# Nanobody substitutions against ribosomal protein uS7

Target, small ribosomal subunit protein uS7 from Buchnera aphidicola subsp. Baizongia pistaciae: MPRRRGIGHRKILSDPKFSSEMVAKLINIIMVDGKKSIAEEIVYQALTMLAKKIGKPELEVLELALENVRPTVEVKSRRVGGSTYQVPIEVRPVRRHALAMRWIVHSARKRIDKSMIIRLSNELSDAIENKGSAVKKREDVHRMAEANKAFAHYRW

Starting binder, a 125-residue nanobody: QVQLVESGGGSVQAGGSLRLSCVASGDTDRIDAVGWFRQAPGKEREGVAALHVEKGKTYYADSVKGRFTVSLDNAKNTVYLQMNSLKPEDTALYYCAALVRIGRRDDYTIYGVYWGQGTQVTVSA

Predicted starting complex, target first:
């Protein structure tokens, strides 16, 4: 498949079940070894399970979960004079969704539940309630960004 | 988790003094530094003074040098800001903030910052 010039104009095709770019992106993040149908099954079943538990449509529960995980700032490591510093940077809107989904998937994979369907559903459920490891990751990143902004001027 | 409570704000005539207190509770052994910040109406929050807990090193904004002194009472988990020779331009909402170790990654410490609710200082001409 030929690469398009102007790499920054990539488009995410919608998923076949919900016609959603967000769901398609989540499927791609979960996919291992190009096994898209397995990733689709995991995402669709996890969202259906979560929707039933919360009492809201699948796309709505996904958005509720992602809202609590999307960062507005992050830190980037820089070397200055042989020392490594953490520098706060604003997260571009398109990257906020990607980071939130990556943190959800990474956190789900570390859960002790038996299947990835259950792990993903439980992590999303925790995120809706503003808890779980993905939300904690966002909180830590924001606090680290604020710490670097507030106290960076003081040479310790 | 760290909680910070400021007190000691109030109204004073120019040339007067106030002493602000900031009492820390919770995981206070993880506090590496404490700072005083202020925000006047229509302005951005600015750093006023800071103190590194272990090293005892202090810093002051140029606008307050020689007038303000930050100090620490470890036994009471309390940081003070002594504000002398107050000017109307010192009028602001004063916050204390703590730089707290919340984790470690590879070769560096991960920090968070915790803020108090603020205490109002008003200096009349």
């Amino acid at each position: 498949m030929p690469r398009r010039r102007g790499i920054g104009h990539r488009k995410i095709l919608s998923d076949p079940k919900f016609s959603s770019e967000m769901v398609a992106k989540l499927i791609n993040i979960i996919m291992v070894d190009g096994k898209k149908s397995i990733a689709e099954e995991i995402v669709y079943q996890a969202l259906t399970m979560l929707a039933k538990k919360i009492g809201k449509p699948e796309l709505e529960v996904l958005e509720l979960a992602l809202e609590n995980v999307r960062p507005t700032v992050e830190v980037k490591s820089r070397r200055v004079g042989g020392s490594t510093y953490q520098v706060p940077i604003e997260v571009r809107p398109v990257r906020r969704h990607a980071l939130a989904m990556r943190w959800i998937v990474h956190s789900a994979r570390k859960r002790i539940d038996k299947s990835m369907i259950i792990r993903l559903s439980n992590e999303l459920s925790d995120a809706i309630e503003n808890k779980g490891s993905a939300v904690k990751k966002r909180e830590d990143v924001h606090r680290m960004a604020e710490a670097n902004k507030a106290f960076a001027h003081y040479r310790w | 988790q760290v909680q910070l409570v400021e007190s000691g704000g109030g109204s004073v005539q120019a040339g007067g003094s106030l002493r602000l207190s900031c009492v820390a509770s919770g995981d206070t052994d993880r506090i590496d530094a404490v700072g005083w910040f202020r925000q006047a109406p229509g302005k951005e929050r600015e750093g006023v003074a800071a103190l590194h807990v272990e090293k005892g090193k202090t810093y002051y904004a140029d606008s307050v040098k020689g007038r303000f002194t930050v100090s620490l009472d470890n036994a009471k988990n309390t940081v003070y800001l002594q504000m002398n020779s107050l000017k109307p331009e010192d009028t602001a909402l004063y916050y204390c903030a703590a730089l707290v170790r919340i984790g470690r990654r590879d070769d560096y410490t991960i920090y968070g910052v915790y803020w108090g609710q603020g205490t109002q200082v008003t200096v009349s001409a």

The site lay mostly on helices, comprising the target's Lys110, Lys136, Lys137, Asp140, Arg143, Met144, Ala147, Ala150, Phe151, His153 and Tyr154, with Arg155 and Trp156 in a loop. Numbering is sequential along each chain, without an antibody scheme.

All structures and binding effects described here were computed, not measured. Each round modified the template, meaning the best design so far. The starting template had no reliably predicted pose.

## Round 1: I102P and R105Y

With I102P and R105Y in CDR3, predicted affinity fell. Proline restricts the backbone and tyrosine removed a positive charge, but neither design docked convincingly, so contacts could not explain the result.

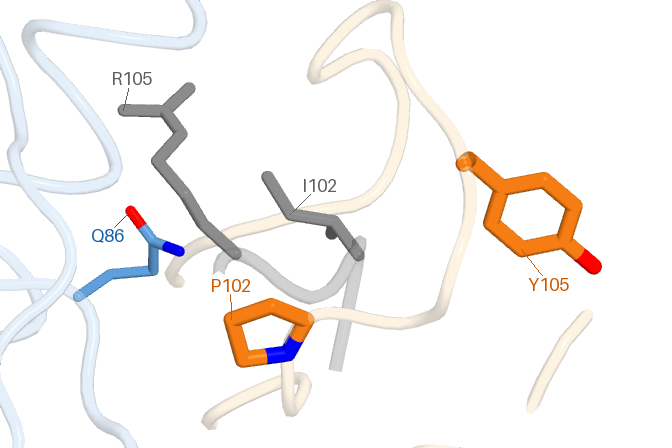
I102P and R105Y near target Gln86, the old binder laid onto the new pose, with old side chains gray, new ones orange and target residues blue. These views use one predicted model apiece and draw its polar contacts as dashes; some don't hold up in repeat predictions, and the text doesn't count them.

## Round 2: K55I and L99M

K55I in CDR2 and L99M in CDR3 came out behind in the prediction. A charge was removed and a branched side chain became more flexible, while the pose stayed uncertain.

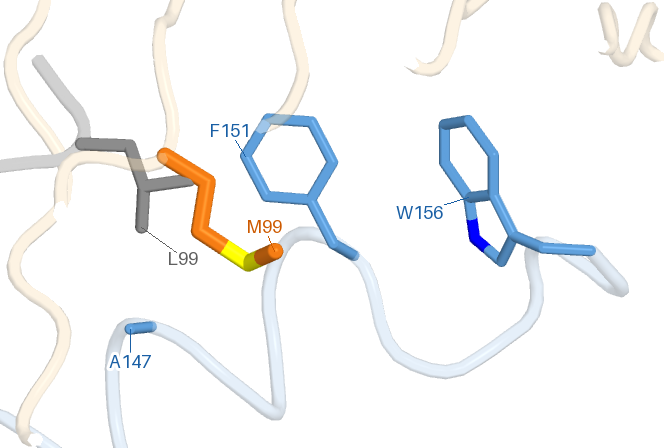
L99M with target Ala147, Phe151 and Trp156.

## Round 3: V34I and V113N

Predicted affinity decreased with V34I in CDR1 and V113N in CDR3. The first added a little bulk and the second made a hydrophobic position polar; no dependable interface emerged.

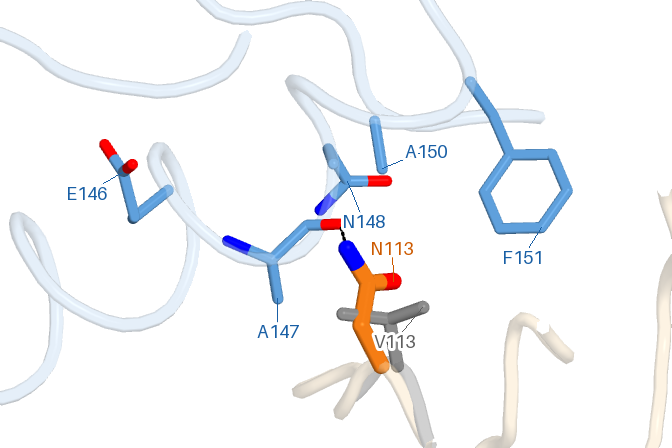
V113N with target Ala147, Ala150 and Phe151, the old binder laid onto the new pose.

## Round 4: L51F and H52W

The CDR2 pair L51F and H52W was expected to give a weaker binder. Larger aromatic side chains offered more packing surface, yet the nanobody's placement remained unresolved.

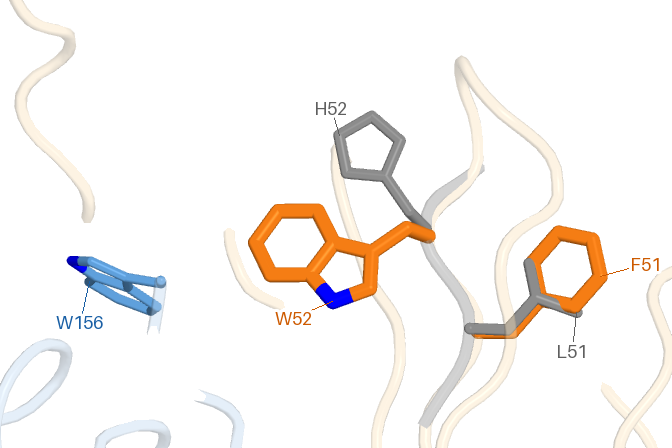
L51F and H52W with target Trp156, the old binder laid onto the new pose.

## Round 5: A50V and A97F

A50V in CDR2 with A97F in CDR3 made predicted affinity fall. Both replaced a methyl group with something bulkier, but without a trustworthy pose, crowding was only a guess.

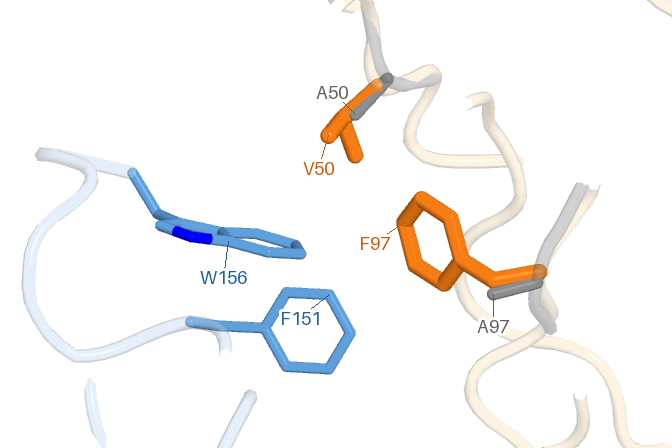
A50V and A97F with target Phe151 and Trp156, the old binder laid onto the new pose.

## Round 6: L99K

L99K left predicted affinity about the same. With both poses uncertain, this said little about whether an interface would tolerate a charge here. The template kept leucine.

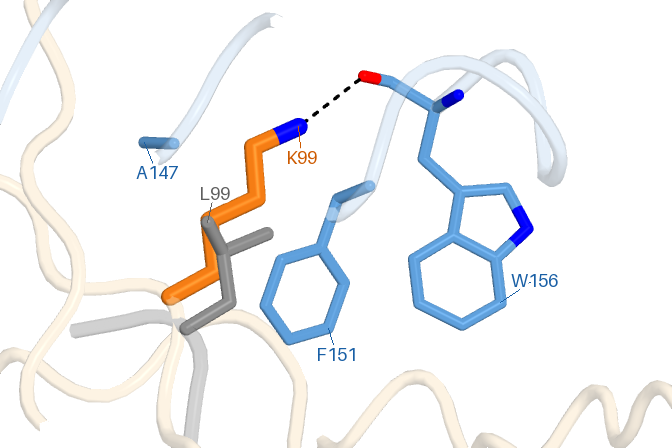
L99K with target Ala147, Phe151 and Trp156.

## Round 7: A97L

A97L alone came out behind in the prediction. Both enlargements tried here had now accompanied a decline, though no reliable contacts showed why.

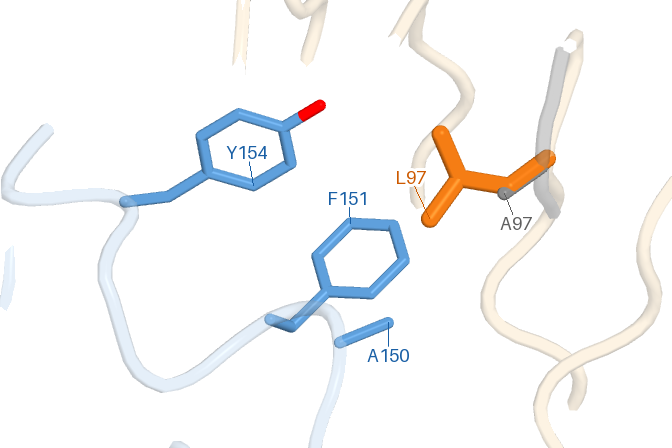
A97L with target Ala150, Phe151 and Tyr154, the old binder laid onto the new pose.

## Round 8: H52V and Y108L

For H52V in CDR2 and Y108L in CDR3, predicted affinity decreased. Each exchanged a ring capable of hydrogen bonding for an aliphatic group. The pose was still doubtful, and the starting design remained the template.

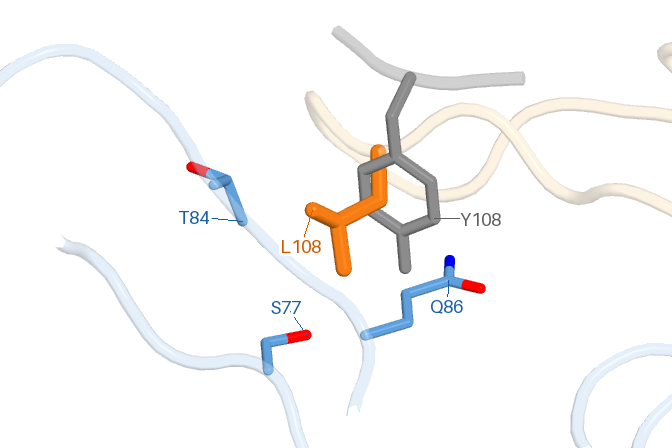
Y108L with target Ser77, Thr84 and Gln86.

## Round 9: I110V and Y111P

With I110V and Y111P in CDR3, predicted affinity rose. A credible pose appeared, in which binder Val110 rested against target Asp140 and binder Pro111 against target Met144 and Ala147. Proline's compact, nonpolar ring plausibly suited that helical surface and may have stiffened the loop, although the two contributions could not be separated. The pair entered the template.

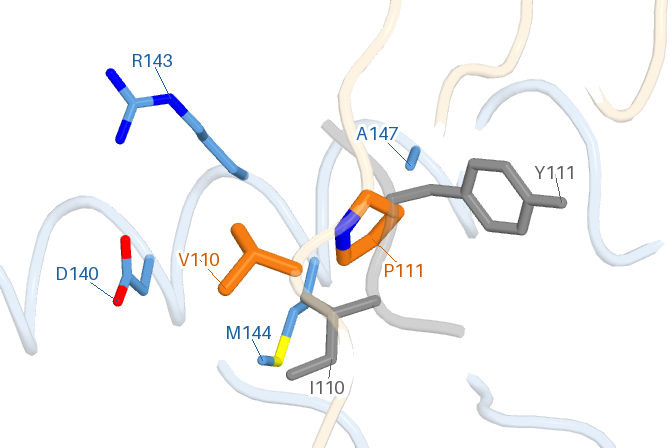
I110V and Y111P with target Asp140, Arg143, Met144 and Ala147.

## Round 10: A33W and L99Q

The modelled interface deteriorated with A33W in CDR1 and L99Q in CDR3. Binder Trp33 touched target Phe151 and Trp156, as alanine had, and binder Gln99 kept leucine's contact with Phe151 while reaching target Tyr85.

However, the pose shifted. Binder Asp32 gained packing and a hydrogen bond with Tyr85, and binder Tyr59 moved its hydrogen bond from the backbone of target Tyr154 to that of Arg155. Binder Ala50 lost its packing on Trp156, and binder Lys55 its hydrogen bond to that residue's backbone. Added bulk or polarity may have disturbed the fit among the target's rings.

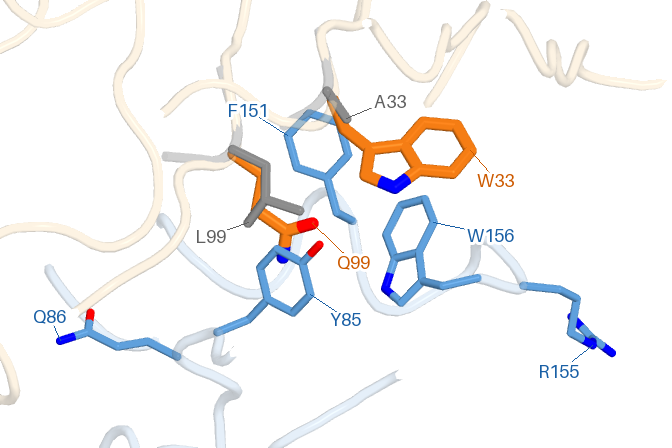
A33W and L99Q with target Tyr85, Phe151 and Trp156, the old binder laid onto the new pose.

## Round 11: A33R and P111Y

A33R with P111Y was expected to be a weaker binder. The pose became unreliable, whereas binder Ala33 had lain against target Phe151 and Trp156, and binder Pro111 against target Met144 and Ala147. Either the long, charged arginine or the restored tyrosine could have spoiled this nonpolar packing.

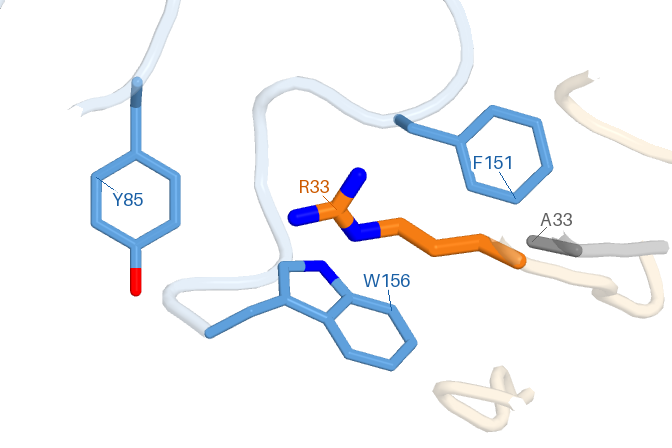
A33R with target Tyr85, Phe151 and Trp156.

## Round 12: G35R and P111E

Predicted affinity fell sharply with G35R in CDR1 and P111E. Binder Gly35 had only grazed target Phe151, and the variant no longer docked convincingly. Arginine may have lacked room, while glutamate put a charge where proline had met nonpolar side chains.

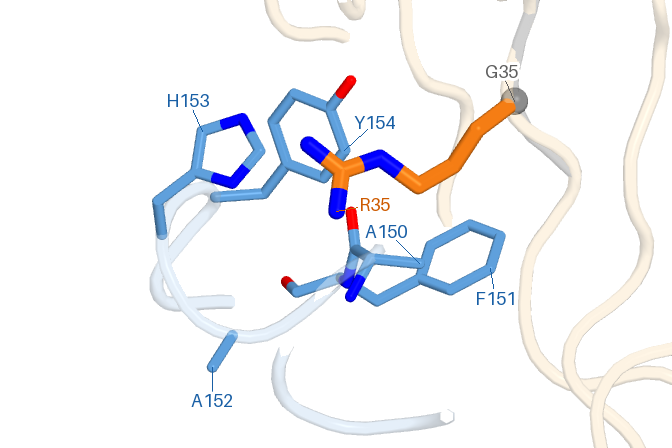
G35R with target Ala150, Phe151 and Tyr154, the variant laid onto the earlier design's pose.

## Round 13: L99Y

L99Y came out behind in the prediction. Binder Leu99 had packed against target Phe151, and tyrosine alone was enough to unsettle the pose. Its rigid, hydroxyl-bearing ring presumably fitted that space less well.

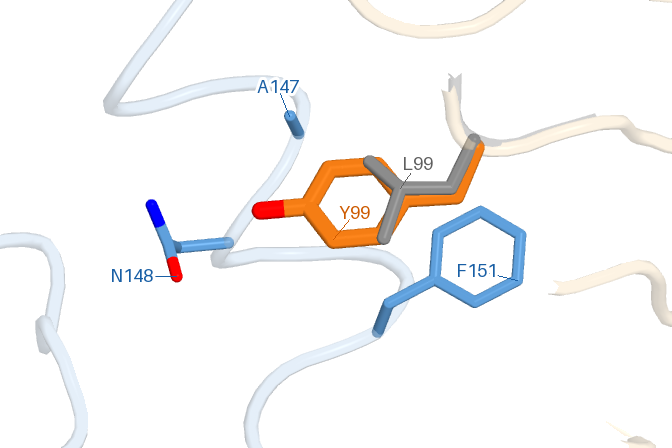
L99Y with target Ala147, Asn148 and Phe151, the variant laid onto the earlier design's pose.

## Round 14: D32K and A33V

The modelled interface improved with D32K and A33V in CDR1. Binder Asp32 had made no consistent contact, and lysine merely brushed target Trp156. Binder Val33 retained target Phe151 but exchanged Trp156 for Tyr154. Trp156 now met the binder's Leu99 and Pro111, losing its packing with Ala50 and His52 and its backbone hydrogen bond with Lys55.

A modestly larger hydrophobic residue may have settled better among the rings, though the charge reversal could also have contributed. Both substitutions were carried forward.

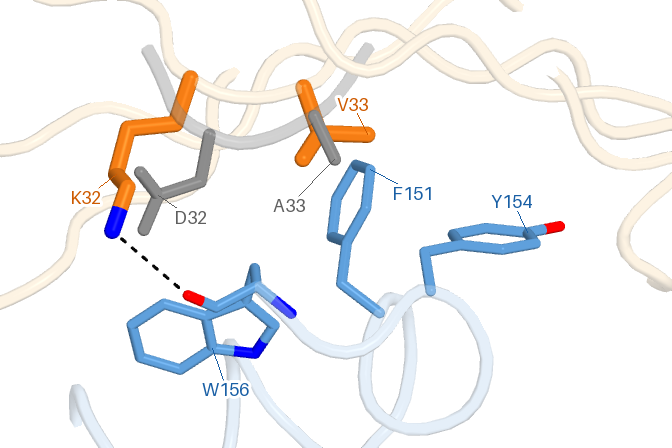
D32K and A33V with target Phe151, Tyr154 and Trp156.

## Round 15: R101I

R101I in CDR3 increased predicted affinity. Binder Arg101 had lacked a stable partner, whereas isoleucine packed against target Trp156. Covering the indole with a hydrophobic side chain apparently outweighed the loss of contact between binder Leu99 and target Ala147. Ile101 joined the template.

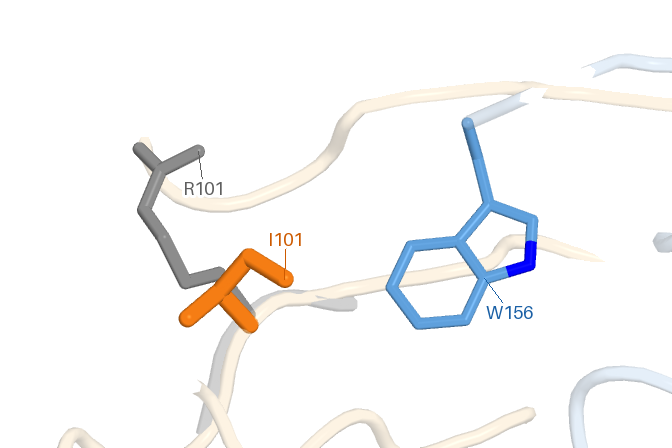
R101I with target Trp156.

## Round 16: P111F

With P111F, the modelled interface deteriorated markedly. Proline had contacted target Met144, Ala147 and Trp156; phenylalanine kept only Trp156. Binder Ile101 lost Trp156, and binder Val110 lost target Arg143. Binder Val33 switched from target Tyr154 back to Trp156, and binder Leu99 regained Ala147.

Hydrophobicity alone was evidently insufficient. Proline's small size or backbone constraint probably mattered, consistent with the tyrosine and glutamate variants.

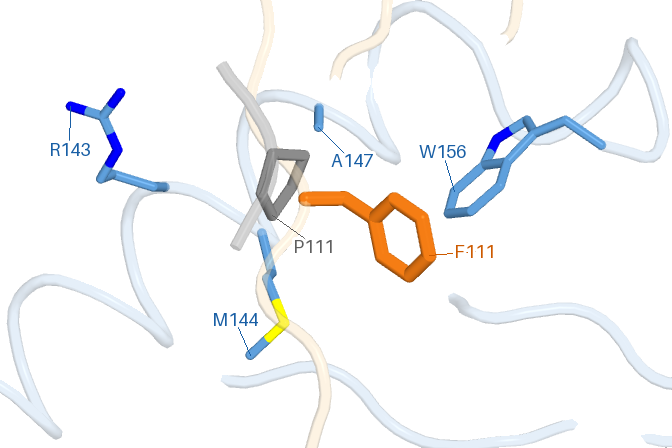
P111F with target Arg143, Met144, Ala147 and Trp156.

## Round 17: D29S and E54R

Predicted affinity was essentially unchanged by D29S in CDR1 and E54R in CDR2. Neither position had a lasting target contact before or after, which probably explained the indifference to charge. The template stayed as it was.

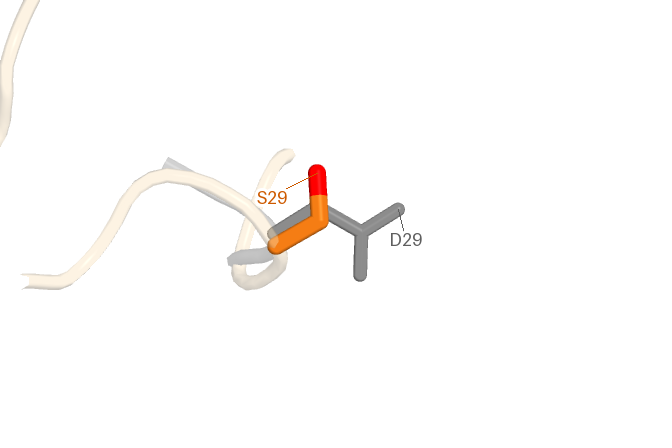
D29S, with no target residue close enough to be drawn.

## The resulting design

The best design came from round 15 and carried D32K, A33V, R101I, I110V and Y111P. It came out far ahead of the start in the prediction, although confidence in its interface was only moderate.

Final sequence: QVQLVESGGGSVQAGGSLRLSCVASGDTDRIKVVGWFRQAPGKEREGVAALHVEKGKTYYADSVKGRFTVSLDNAKNTVYLQMNSLKPEDTALYYCAALVIIGRRDDYTVPGVYWGQGTQVTVSA

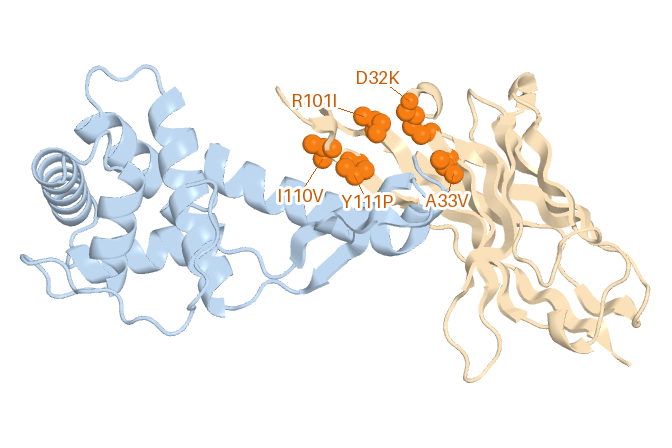
The final complex, target pale blue and binder pale orange, with side chains that differ from the start as orange spheres.

## What this target wants

The predictions favored compact hydrophobic side chains around the target's C-terminal aromatics. Target Phe151 was surrounded by the binder's Val33, Ala97, Leu99, Val113 and framework Phe37, while Phe37 and Trp115 covered target Ala150. Target Trp156 met binder Leu99, Ile101 and Pro111, with that proline also fitting against target Met144 and Ala147. Target Tyr154 packed with binder Val33, Ala50 and Tyr59, and its backbone hydrogen-bonded to binder His52 and Tyr59.

The charged end of the helix took a mix of polar contacts and packing. Target Asp140 formed a salt bridge with binder Arg105 and a hydrogen bond with binder Tyr108; these binder residues also lay against target Lys136 and Lys137, respectively. Binder Ile102 and Val110 rested on target Arg143. Binder Lys57 sat near target Arg155, a possible repulsion that went untested.

The predictions most clearly favored proline over phenylalanine at binder position 111, isoleucine over arginine at 101, and leucine over tyrosine at 99. Paired substitutions suggested, less firmly, avoiding bulky or charged residues at 33, 35 and 111.